The target is a fungal protein containing an (S)-ureidoglycine aminohydrolase cupin domain. Its site is a surface of β-strands and adjoining loops, engaged here by a nanobody.

Target sequence: MALPFKHFAKAQSDFKPPLIANENAFLGDIVSSTDTEKPITSGFYRLEKGTPLVYTYTYHETKIIVEGEFDITDETGQSVHAVAGDVFYFPKGSVITFTTKSYGLGFFTGQRKEGAA

Starting nanobody: QVQLVESGGGLVQAGDSLRLSCAASGRRSSTYHMGWFRQALGKEREFVAVILSSSVNTYYTDSVKGRFTISRDNAKNTVYLQMNSLKPEDTAVYYCARSDKGGIFSFGDTSDYDYWGQGTQVTVSS

All structures and effects described here are predictions from a model, and none has been checked by experiment. Residues are numbered sequentially along each chain, not by an antibody scheme. Initially, the binder's CDR2 lies against target Asp74, Glu75 and Thr97, while CDR3 pairs with the backbone of target Val54 and Thr56. Each candidate is made from, and compared with, the best design so far, called the template.

The first candidate changes binder Ser53 to Lys and Gly102 to Ser. Ser53 only grazes target Glu75 and Val95, as Gly102 does target Thr56 and Thr58. Predicted affinity rises, and this becomes the template. Lys53 rests against target Thr56 and Val95, and neighboring contacts rearrange, while Ser102 remains marginal. The reach of lysine is a plausible cause, although neither change is isolated.

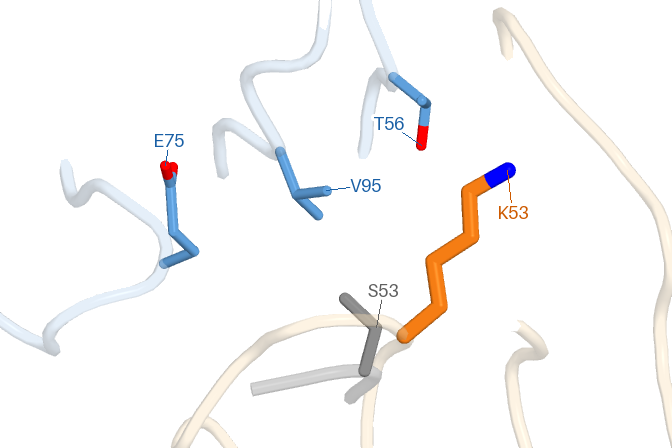
Ser53 to Lys beside target Thr56, Glu75 and Val95, with the old side chain gray, the new one orange and target residues blue. These views use one predicted model apiece and draw its polar contacts as dashes; only those that persist from model to model count as bonds in the text.

Next come Ser54 to Asp and Ser106 to Met. Ser54 lightly touches target Glu75, and Ser106 hydrogen-bonds to target Asn22. Computed binding goes up, and both changes are kept. Asp54 is still scarcely engaged, whereas Met106 lies against target Ala21 and Asn22, suggesting that covering this loop may repay the lost hydrogen bond.

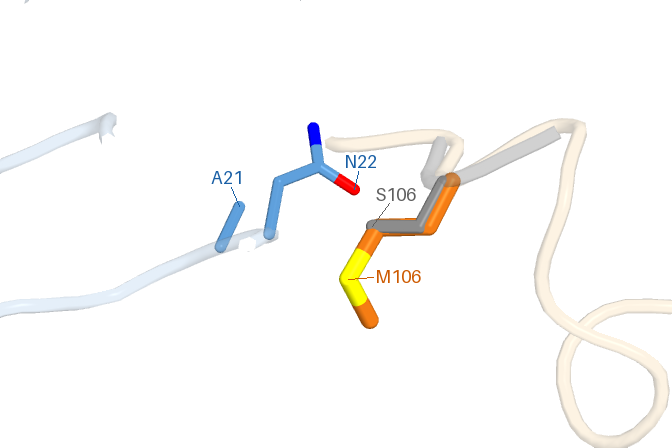
Ser106 to Met beside target Ala21 and Asn22.

The third candidate combines Lys53 to Met with Gly103 to Leu. Both original residues meet target Thr56, the lysine by packing and the glycine through a hydrogen bond between backbones. The calculation strongly disfavors the pair, and the template stands. No reliable pose emerges, so contacts cannot explain the loss, though leucine might crowd the paired backbones.

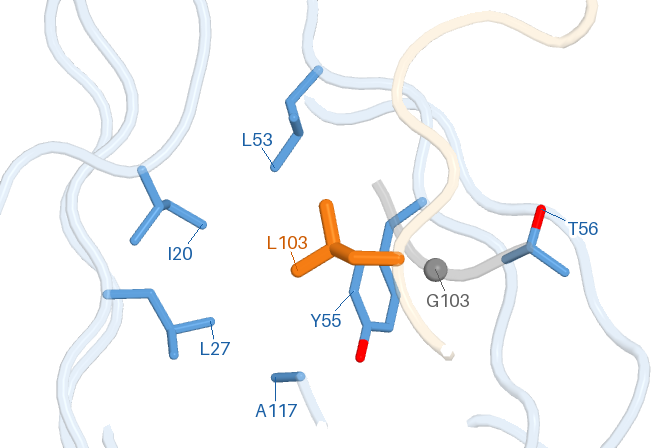
Gly103 to Leu among target Ile20, Tyr55 and Thr56.

Within CDR3, Gly103 to Leu is then joined by Phe105 to Tyr and Phe107 to Met. Gly103 and Phe105 bond to the backbone of target Thr56 and Val54, respectively; both rings contact Val54, and Phe107 also meets target Pro52. Predicted affinity falls sharply. The binder cannot be placed with confidence, and the ring changes cannot be judged apart from the leucine.

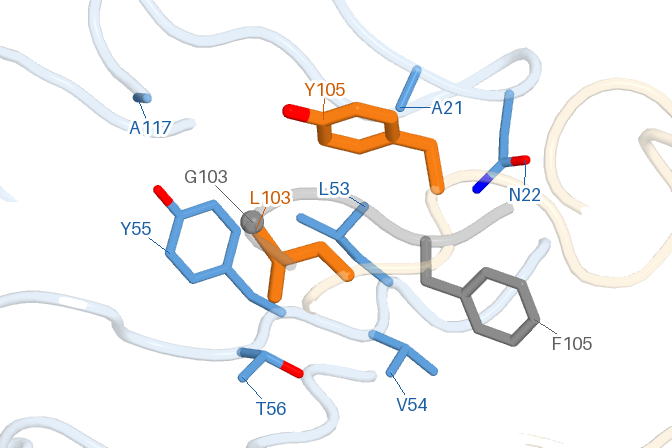
Phe105 to Tyr and Gly103 to Leu, overlaid on the template's pose near target Val54, Tyr55 and Thr56.

Another candidate carries Val56 to Ile and Gly103 to Tyr. Binder Val56 bonds to the backbone of target Glu75 and touches target Thr76, while Gly103 pairs with target Thr56. The combination is predicted to be severely damaging. There is no dependable pose, but adding a ring at a glycine seems more disruptive than extending valine by one carbon.

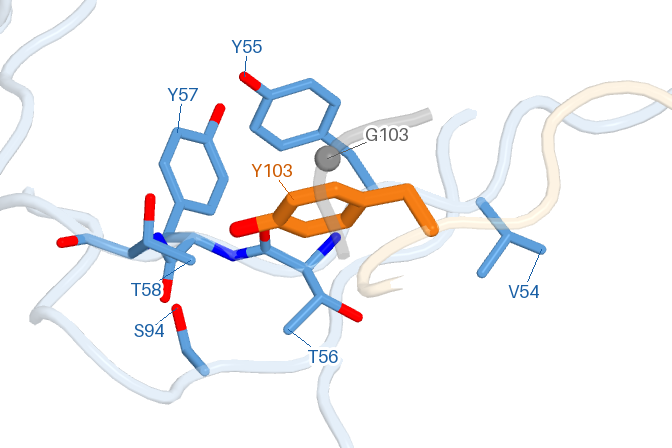
Gly103 to Tyr, overlaid on the template's pose near target Tyr55, Thr56 and Tyr57.

The sixth candidate couples Gly103 to Leu, at the backbone link with target Thr56, and Met106 to Leu, at the contact with target Ala21 and Asn22. Computed binding goes down steeply, leaving no credible arrangement. Since position 106 stays hydrophobic, suspicion falls mainly on position 103.

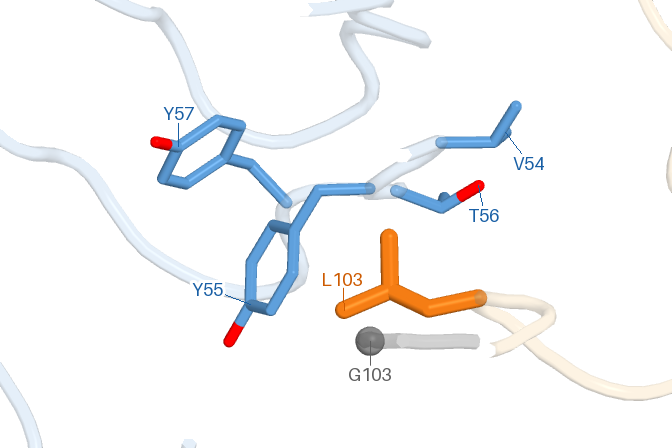
Gly103 to Leu, overlaid on the template's pose along target Val54 through Tyr57.

Tyr59 to Ser and Gly103 to Ile follow. Tyr59 both contacts and hydrogen-bonds to target Thr97, and Gly103 holds target Thr56. These changes are predicted to destabilize the complex greatly. The geometry is unresolved; serine may be too short to reach Thr97, and branched isoleucine may hinder backbone pairing.

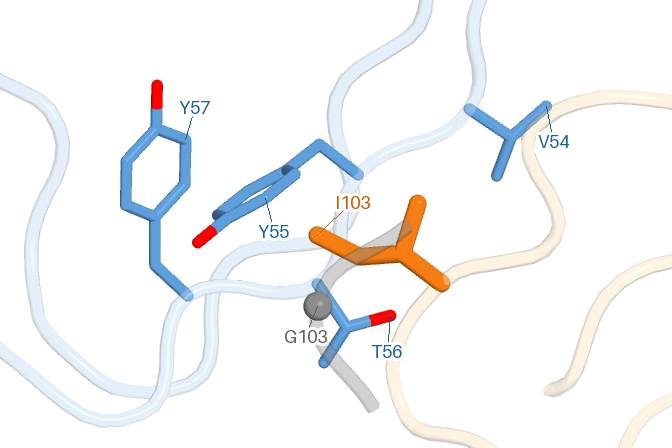
Gly103 to Ile, overlaid on the template's pose along target Val54 through Tyr57.

In CDR2, the eighth candidate changes Ser55 to Gly and Asn57 to Val. Ser55 sits against target Glu75 and bonds to its backbone, while Asn57 bonds to the backbone of target Asp74. Predicted affinity falls. Gly55 has no stable partner, Val57 only skims the surface, and binder Val56 loses its bond to Glu75. Removing polar side chains probably leaves this stretch of target backbone less well satisfied.

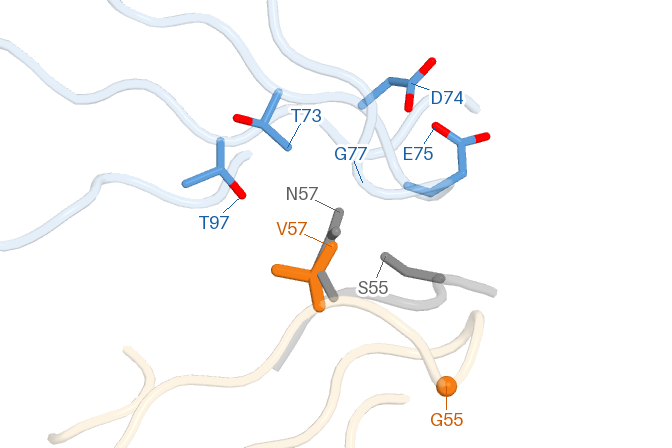
Asn57 to Val and Ser55 to Gly near target Asp74, Glu75 and Thr97.

The ninth candidate returns Lys53 to Ser, Ser102 to Gly and Met106 to Ser. In the template, Lys53 contacts target Thr56, Ser102 brushes target Thr56 and Thr58, and Met106 covers target Ala21 and Asn22. The reversal is heavily disfavored by the calculation. Ser106 regains its bond to Asn22, but Ser53 hardly reaches target Val95 and other CDR2 contacts disappear. Only Asp54 distinguishes this candidate from the start, so it appears insufficient to account for the earlier gains.

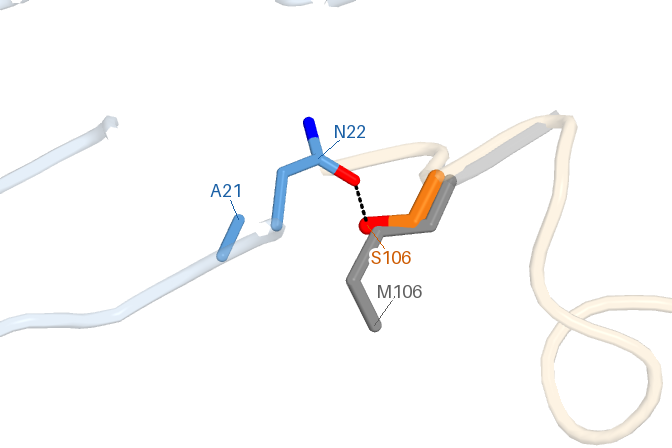
Met106 to Ser beside target Ala21 and Asn22.

Lys53 to Ser is next paired with Val56 to Tyr, altering the residues that meet target Thr56 and target Glu75 and Thr76, respectively. Computed binding goes down. Ser53 just grazes target Val95, Tyr56 finds no lasting contact, and binder Ser55 lets go of Glu75. Either change could loosen the seating of CDR2.

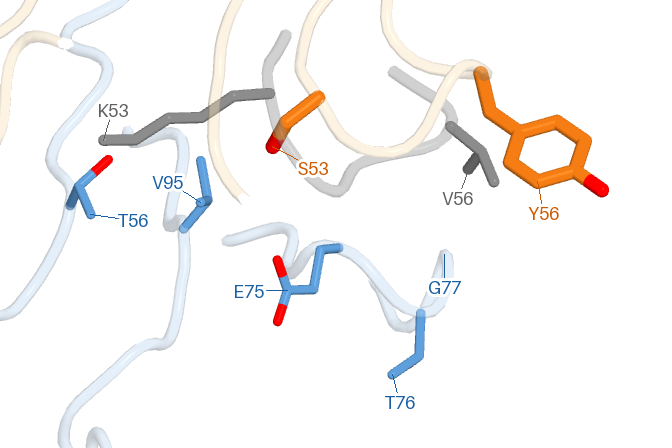
Val56 to Tyr and Lys53 to Ser near target Thr56, Glu75, Thr76 and Val95.

With Lys53 to Ala and Gly103 to Tyr, the eleventh candidate alters both a side-chain contact and a backbone bond with target Thr56. A large fall in predicted affinity results. No trustworthy pose is available to explain it, but the result matches the other replacements of Gly103.

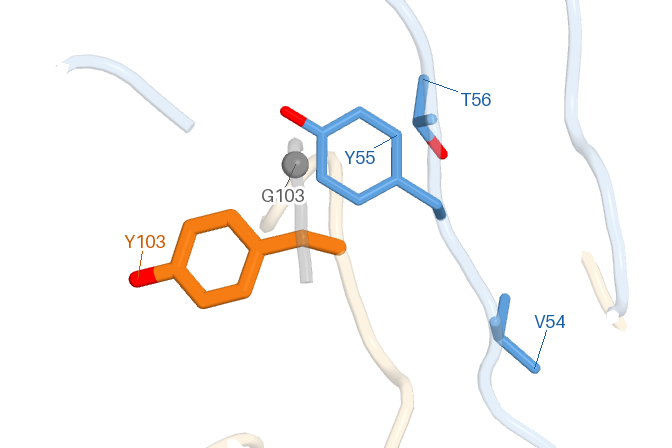
Gly103 to Tyr, overlaid on the template's pose near target Val54, Tyr55 and Thr56.

The template, still the second candidate, next receives His33 to Phe, Asn57 to Arg and Ser102 to Gln. His33 lightly touches target Val54 and Thr56, Asn57 bonds to the backbone of target Asp74, and Ser102 skims target Thr56 and Thr58. The set is predicted to be advantageous and becomes the template. Phe33 settles against target Val54 and Val95, and Gln102 against target Thr58. Arg57 lies along target Thr73, Asp74 and Val95, hydrogen-bonding to the backbones of Thr73 and Val95 and to target Thr97. Some CDR2 contacts are lost, including that of Lys53 with target Thr56. A nonpolar ring should suit the valines, and arginine can span several acceptors, but the individual contributions are unknown.

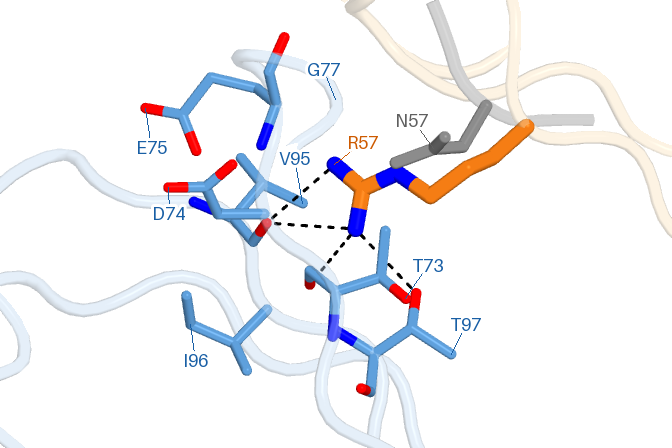
Asn57 to Arg among target Thr73, Asp74, Val95 and Thr97.

The thirteenth candidate changes Arg57 to Trp and Gly103 to Arg, at the positions bonded to target Thr73, Val95 and Thr97 and to target Thr56, respectively. The calculation strongly disfavors it and yields no convincing pose. Tryptophan probably cannot reproduce arginine's hydrogen bonds, although losing the glycine might alone suffice.

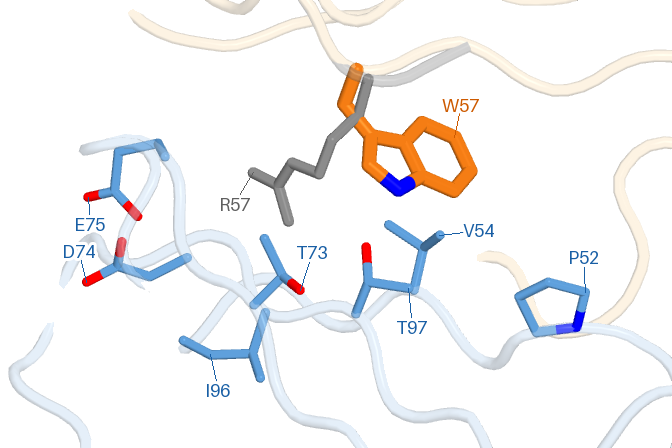
Arg57 to Trp, overlaid on the template's pose near target Thr73, Asp74 and Thr97.

Lys53 to Ser now accompanies Phe107 to Pro. In this template Lys53 leans on target Val95, and Phe107 covers target Thr51, Pro52 and Val54. Computed binding drops markedly. Ser53 keeps only a faint touch on Val95, and Pro107 makes no persistent contact. Lost packing at both positions is a likely cause, and proline may also distort CDR3.

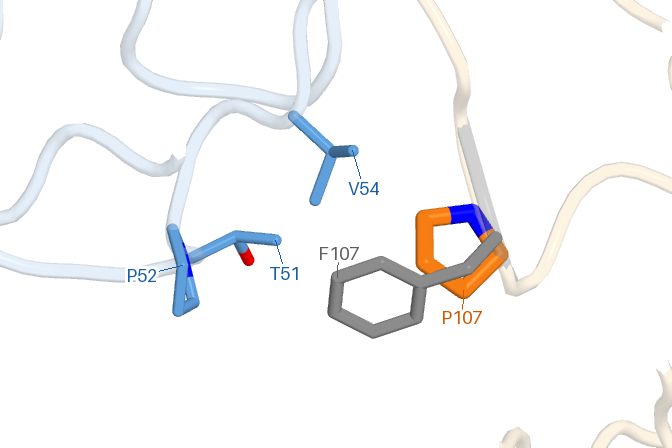
Phe107 to Pro beside target Thr51, Pro52 and Val54.

A further candidate changes Gln102 to Ser and Gly103 to Met, where the glutamine contacts target Thr58 and the glycine bonds to target Thr56. The pair is predicted to be highly destabilizing, and its placement is uncertain. Serine at 102 is compatible with earlier templates, which implicates the methionine despite its flexible, unbranched chain.

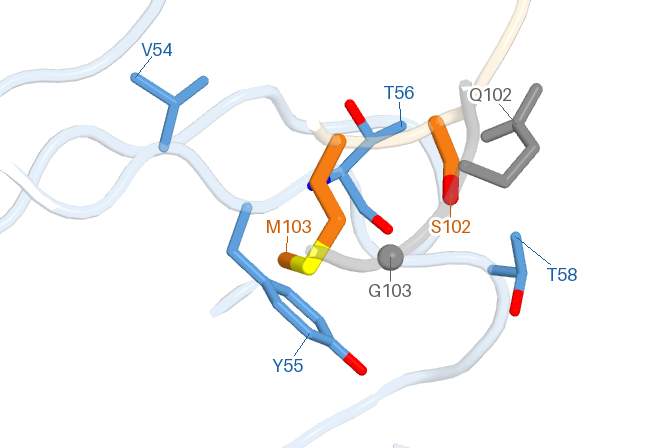
Gly103 to Met and Gln102 to Ser, overlaid on the template's pose near target Thr56 and Thr58.

The best design overall is the twelfth candidate, which carries Phe33, Lys53, Asp54, Arg57, Gln102 and Met106. Its predicted affinity is far above that of the start, and its interface is modelled with confidence.

Final nanobody: QVQLVESGGGLVQAGDSLRLSCAASGRRSSTYFMGWFRQALGKEREFVAVILKDSVRTYYTDSVKGRFTISRDNAKNTVYLQMNSLKPEDTAVYYCARSDKQGIFMFGDTSDYDYWGQGTQVTVSS

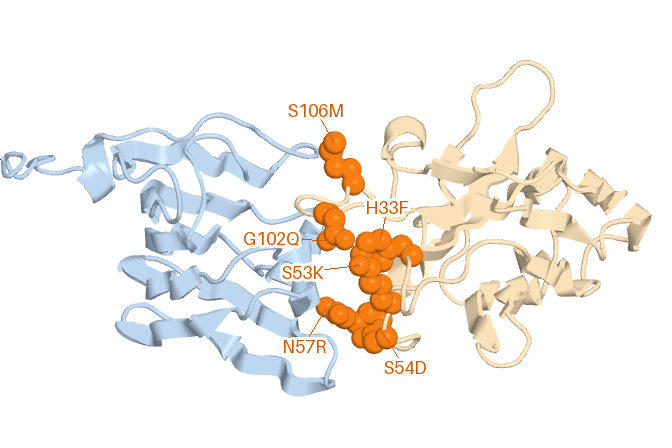
The final complex, with the target pale blue, the binder pale orange and side chains that differ from the start as orange spheres.

Against this target, the predictions favor a CDR3 that pairs with the backbone of target Thr56 and Val54 through binder Gly103 and Phe105. Hydrophobic side chains surround that pairing: Ile104 on target Ile20, Ala21 and Tyr55, Met106 on target Ala21 and Asn22, and Phe33, Leu52, Phe105 and Phe107 around target Val54. In CDR2, they favor long side chains and hydrogen-bond donors, with Lys53 reaching target Val95, Arg57 bridging target Thr73, Val95 and Thr97, and Tyr59 also bonding to Thr97.

The clearest thing to avoid is bulk at binder position 103: every candidate with Leu, Ile, Met, Tyr or Arg there is strongly disfavored, while small replacements remain untested. Candidates that shorten Lys53, strip polar groups from CDR2 or replace Phe107 are also disfavored. Because the changes always come in combination, these preferences are inferences about each position.